The starting design is a nanobody lying across a helix, a strand and the neighbouring loops of a bacterial histidyl-tRNA synthetase. Both chains are numbered sequentially, without an antibody numbering scheme.

Target: MASQQFEPPSGTRDFLAGDLRQRERVFAAAREVFERYGFEPLQTPAFERLETLTGKYGDEGDKLIFKILRRGEREATGEADLALRYDLTVPLARVVANHGSRLPTPYKRYAIGPVWRADRPGRGRFREFTLLAGSDGNQSPHVDSGFWPYREIPGP

Starting nanobody: DVQLVESGGGLVQAGGSLRLSCAASGFIFMISNMYWGRQAPGKGREWVSGISFDGGRTAYASSVKGRFTISRDNAKNTLYLQMNNLKPEDTALYYCVKEKLHMDVDSPDFLDYGYWGQGTQVTVSS

Backbone model:
Amino acid sequence: MASQQFEPPSGTRDFLAGDLRQRERVFAAAREVFERYGFEPLQTPAFERLETLTGKYGDEGDKLIFKILRRGEREATGEADLALRYDLTVPLARVVANHGSRLPTPYKRYAIGPVWRADRPGRGRFREFTLLAGSDGNQSPHVDSGFWPYREIPGP
Amino acid sequence: DVQLVESGGGLVQAGGSLRLSCAASGFIFMISNMYWGRQAPGKGREWVSGISFDGGRTAYASSVKGRFTISRDNAKNTLYLQMNNLKPEDTALYYCVKEKLHMDVDSPDFLDYGYWGQGTQVTVSS
């Protein structure tokens, strides 16, 4: 086995057709519920400016940010000015700051997508994983994580 | 209505193992983060473990890390807690918990805002 050469990076995984189709059914169910309760979709870039993320997650969280090395002539410096998003909440705050006057009041949005955290990998501790996030304008604007922030939805 | 029905508790000697189950209904299980909590005699409720909707993230209280394993079967709407190397201090009523607020499974303060089942008793003798 040439294991590391063909495996995805530690803490990530490939989703082949059967698994991916099941995952997509889950996401479709989540979208339907969010839309039914008046939430609008939001998609933000997979990476953010490093300064946008720094200081938002405490000392331990900041250590887990995956930084993106600067390109071109500055690559040799080892510096980073971009990073993979750590949750879906800080990007939401950035969107609100950037587009506030153009957004509905209250702004009820949902987001579904991967986030990245540089934990030591293991069972139940992937470095790349999907969040289902929903919030409205009446919630605290500084929720630290988006493992949900998926509100309870009444049964059928 | 949210219904959470725990089972699998019982009396076990120190060092033994138990597997708890929670049958969930009344909500869409496969998109919900889920947790285990417990309450020891004379003490307040304590977070034990959490698992994201797809199982991609799990988290454990330091007192149980390495001994307990949370898992879920979304096809069966069932949450599990495998408890190994049980200690007398693990004696408690164990609850299945559905999140009510947006919380990080790594460090949630779910005690005030989750939906809790009726619990299953775990008693660990010396």

In CDR1, M30 and I31 rest on the target's helical V26 and A30. CDR2 sets F53 against target V26, F27, T130 and L132, pairs D54 with target R23, and runs G56, R57 and T58 along the target's G124–F126 loop. In CDR3, H102 reaches target G134 and W148, D104 and D106 form salt bridges with target R117, and Y115 hydrogen-bonds to target E152. Every structure and outcome here comes from computational prediction, and none has been measured at the bench.

The first candidate, F27→A with L101→R in the nanobody, is predicted to diminish binding sharply. Neither original residue has a steady contact, yet the variant finds no reliable pose. Contacts don't explain this, though losing hydrophobic bulk might unsettle the loops. The starting design remains the current lead.

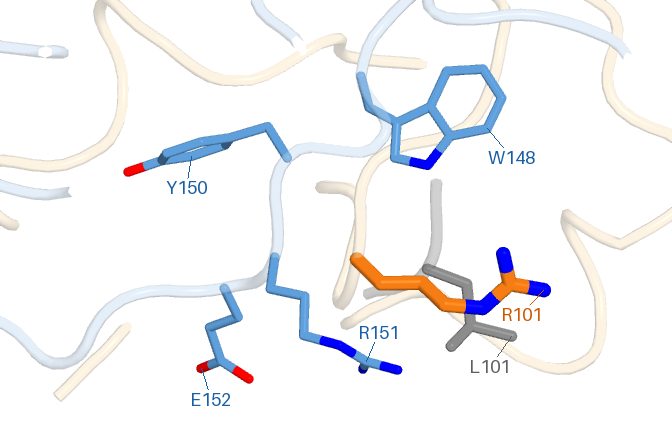
L101→R overlaid on the earlier pose near target W148, Y150 and E152, with the old side chain gray, the new one orange and target residues blue. These views use one predicted model apiece and draw its polar contacts as dashes; the text goes by what most predictions agree on, which may be fewer bonds.

Pairing S32→R with H102→N is predicted to boost binding, and this becomes the current lead. The pose shifts, and N102 keeps the histidine's hydrogen bond to the target's G134 backbone while packing against G134 instead of W148. A compact polar side chain may fit better beside this strand. Position 32 has no steady partner before or after, but its contribution can't be separated out.

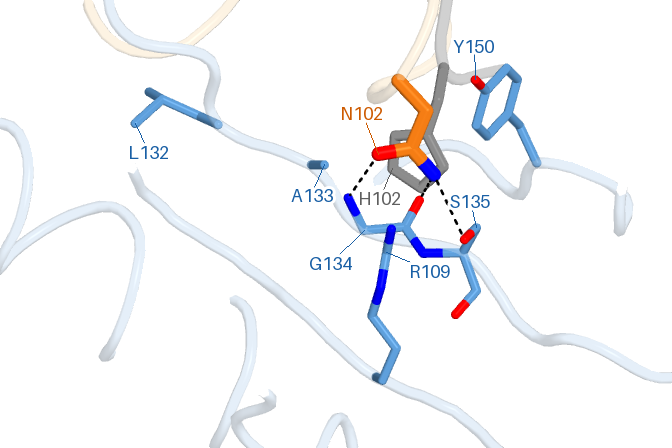
H102→N near target L132, A133, G134 and Y150, with the old binder overlaid on the new pose.

G56→S with D104→E is predicted to boost binding, so both mutations carry forward. Glycine made a main-chain hydrogen bond with target F126. In the adjusted pose, serine keeps it, also bonds to the target's R125 backbone and packs against F126. That closer fit may outweigh the change at 104, where the salt bridge to target R117 lapses.

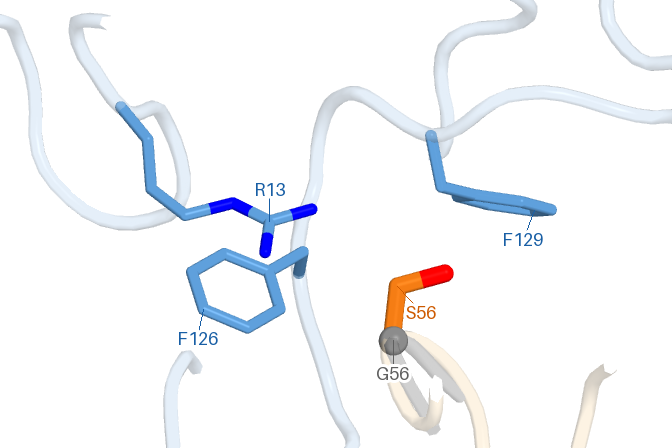
G56→S beside target R13, F126 and F129.

With I31→T and L101→I, binding is predicted to diminish greatly, and no convincing pose emerges. In the current lead, I31 covers target V26, A29, A30 and V33, while L101 touches target F34. Threonine brings a hydroxyl to a greasy helix face, and isoleucine moves the branch point toward the backbone. Either could spoil the fit.

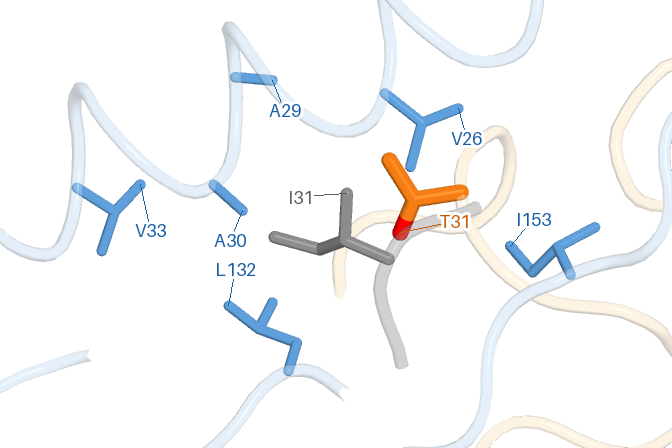
I31→T among target V26, A29, A30 and V33.

The candidate carrying F53→Y and K98→R is predicted to diminish binding severely. K98 had no steady contact, whereas F53 sat in the patch formed by target V26, F27, T130 and L132. The variant cannot be placed with confidence, perhaps because that largely nonpolar site has no room or partner for a hydroxyl.

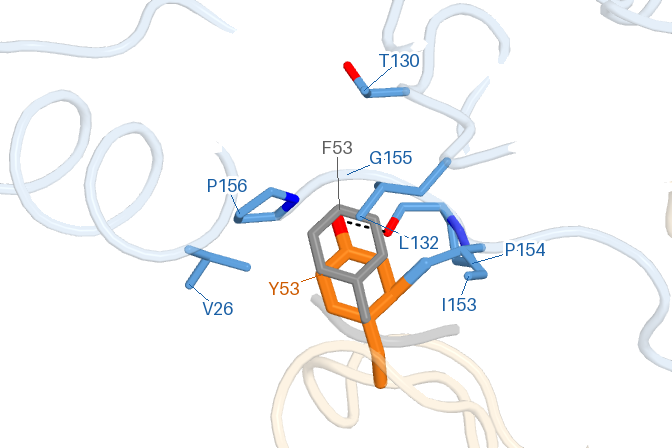
F53→Y near target V26, T130 and L132.

Next come E99→A and Y113→H, which are predicted to boost binding and give a new current lead. Neither original residue held the target steadily, and H113 doesn't either. The pose moves, however, so that A99 grazes target E152 and the nanobody's K100 packs against it. Removing a negative charge near that glutamate plausibly eases the approach, although the mutations aren't tested apart.

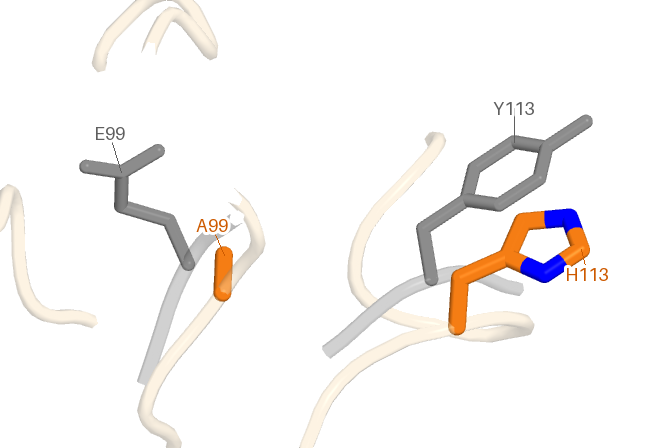
E99→A and Y113→H, with no target residue close enough to be drawn.

For I28→V with S56→K, the prediction is greatly diminished binding, with no dependable pose. I28 only brushed target V33 and P156, while S56 lay main chain to main chain with target R125 and F126. A long, positive lysine may be hard to accommodate beside this arginine-rich loop.

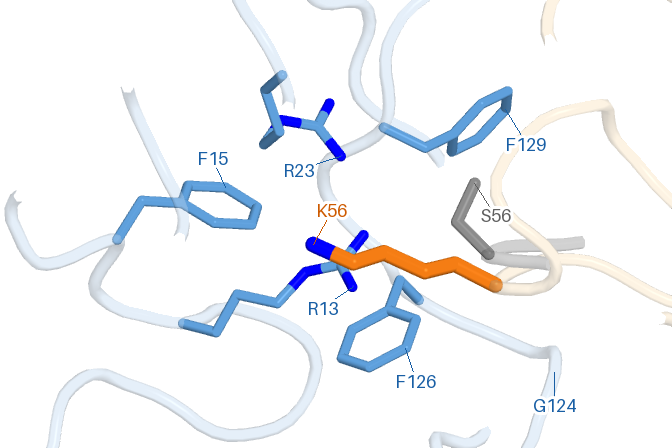
S56→K overlaid on the earlier pose near target R13, R23 and F126.

A99→G together with N102→L is predicted to diminish binding steeply. In the current lead, N102 nestles against target A133 and Y150 and hydrogen-bonds to the G134 backbone. Leucine is similar in size but has no polar group to offer, and glycine may loosen CDR3 while giving up the light touch on target E152. The variant has no settled pose.

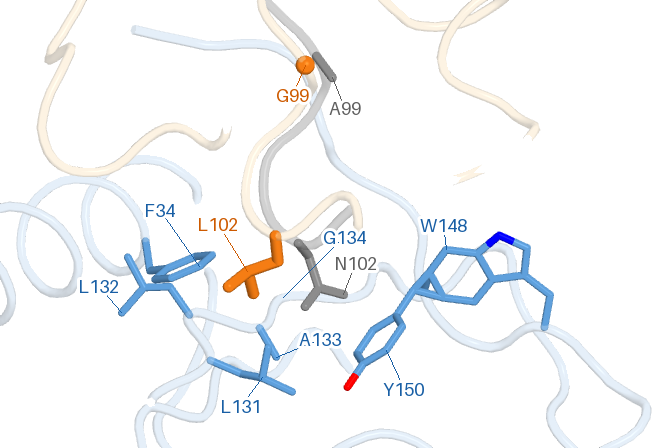
N102→L and A99→G overlaid on the earlier pose near target A133, G134 and Y150.

Introducing R57→Q and E104→Q is predicted to diminish binding heavily, leaving no trustworthy placement. Although close to the like charge of target R117, R57 forms a salt bridge with target D119, bonds to the F126 backbone and lies against F129. E104, in the current lead, pairs with target R117. Neutral glutamines can sustain neither salt bridge, which probably matters.

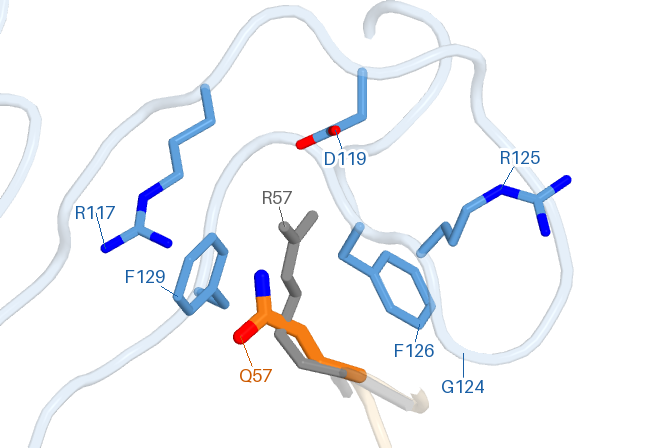
R57→Q overlaid on the earlier pose near target R117, D119, F126 and F129.

A large predicted drop in binding follows D54→L with S56→Y. Leucine trades the salt bridge with target R23 for packing on target V26, and tyrosine keeps none of serine's hold on target R125 and F126. As the pose shifts, the nanobody's T58 also loses a hydrogen bond to the target's G124 backbone. Extra hydrophobic bulk seems a poor substitute for these polar links.

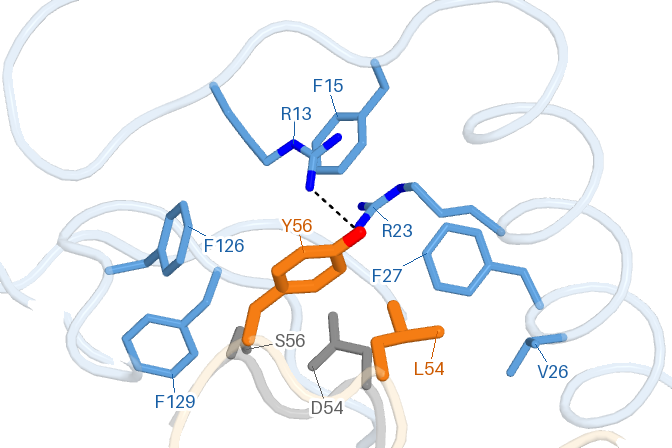
S56→Y and D54→L near target R23, V26 and F126.

F53→Y, now with N102→Y, is predicted to diminish binding markedly. In the altered pose, Y53 retains only target V26 from the phenylalanine's patch. Y102 gives up the bond to target G134 and merely skims L132, D144, G146 and F147, while the nanobody's S56 loses its backbone bond to target F126. The larger side chains appear to push the nanobody out of register.

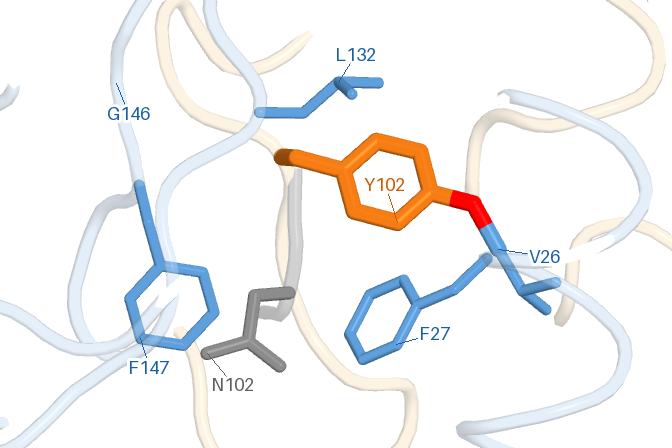
N102→Y near target L132, G146 and F147, with the old binder overlaid on the new pose.

Combining I31→Y with the reversion R32→S is predicted to diminish binding drastically. In the current lead, I31 rests on target A30, and R32 has by now found a salt bridge with target E152. Serine cannot replace that charge, and tyrosine may be too large against the helix. No clear pose remains to distinguish these explanations.

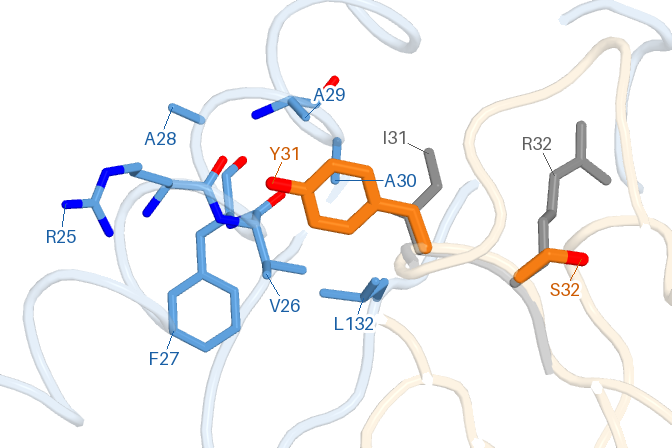
I31→Y and R32→S overlaid on the earlier pose near target V26, A29 and A30.

Binding is predicted to diminish substantially with R57→H and E104→L. In a shifted pose, histidine still lies against target F129 but loses the links to D119 and the F126 backbone, and leucine lets go of target R117. As with the glutamines, the charges seem to be what is missing.

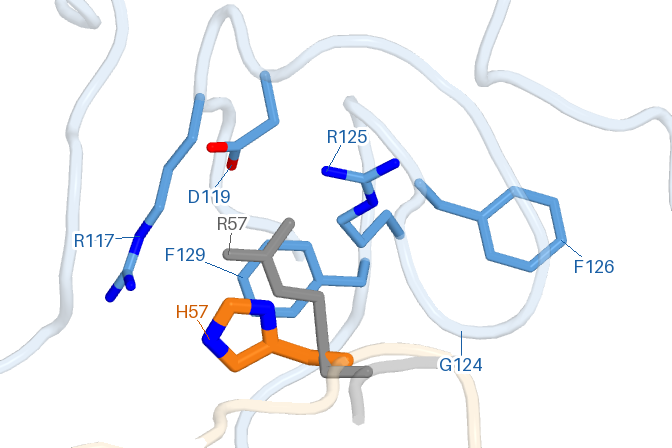
R57→H near target R117, D119, F126 and F129.

The pair F53→L and L101→I is predicted to diminish binding strongly, and yields no credible pose. Both stay hydrophobic, so shape is the likelier issue. Leucine may underfill the site between target V26, F27, T130 and L132, while isoleucine may meet target F34 less well than L101 does.

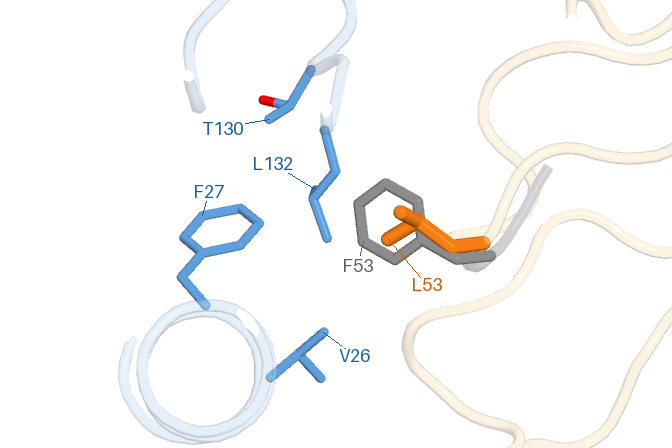
F53→L among target V26, F27, T130 and L132.

S56→P with R57→P is predicted to diminish binding by a wide margin. The prolines still touch target F126 and F129, but the hydrogen bonds and salt bridge at these positions disappear, as might be expected of rigid, uncharged residues lacking a backbone NH. The pose slides, with the nanobody's F53 leaving target T130 and its T58 losing packing and a hydrogen bond at target G124. Its F27 gains target P156, but its K65 approaches the like-charged target R125.

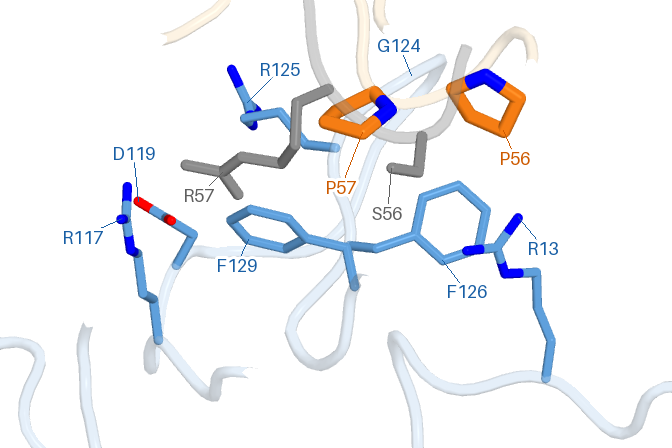
R57→P and S56→P near target D119, R125, F126 and F129.

With S56→R and N102→F, predicted binding is much diminished and the pose is undefined. Serine fitted against target R125 and F126, and asparagine against target A133, G134 and Y150. Both replacements are far bulkier, which probably crowds these close approaches to the target's backbone.

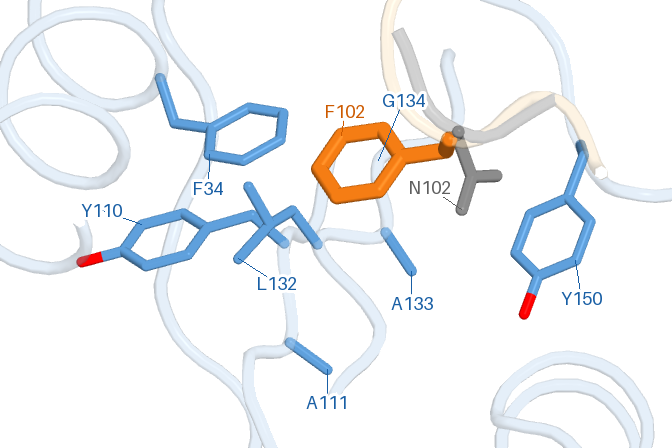
N102→F overlaid on the earlier pose near target A133, G134 and Y150.

The best design overall carries S32→R, G56→S, E99→A, H102→N, D104→E and Y113→H. It has a confidently modelled interface and is predicted to bind far better than the start.

Final nanobody: DVQLVESGGGLVQAGGSLRLSCAASGFIFMIRNMYWGRQAPGKGREWVSGISFDGSRTAYASSVKGRFTISRDNAKNTLYLQMNNLKPEDTALYYCVKAKLNMEVDSPDFLDHGYWGQGTQVTVSS

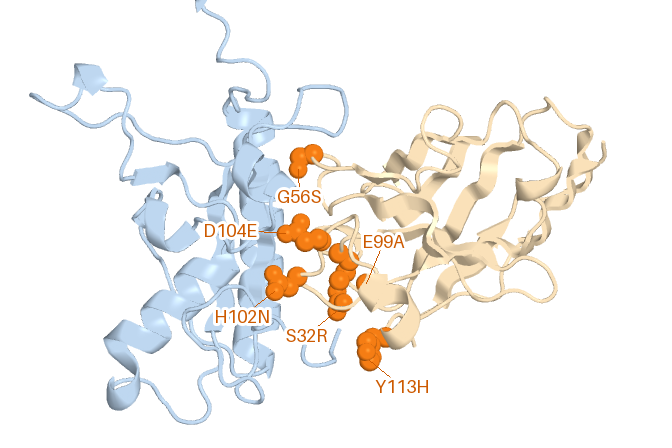
The whole final complex, with the target pale blue, the binder pale orange and side chains that differ from the start as orange spheres.

Because the mutations come in pairs, the preference at any one position is an inference. The predictions favor a hydrophobic core, with the nanobody's F53 against target V26, F27, T130 and L132, and M30, I31 and L101 on the helical V26, A30 and F34. Shape seems to count here, since even conservative swaps at 31, 53 and 101 appear only in poorer candidates.

Beside that core, they favor small polar residues where the nanobody meets the target's backbone: S56 and T58 along G124–F126, and N102 at G134. Complementary charges complete the interface, with the nanobody's R32, D54, R57 and E104 facing target E152, R23, D119 and R117 respectively, and a neutral alanine at 99 near target E152. The changes to avoid, on these predictions, are bulky residues at 56, hydrophobic or tyrosine side chains at 102, prolines at 56 and 57, and removal of the paired charges.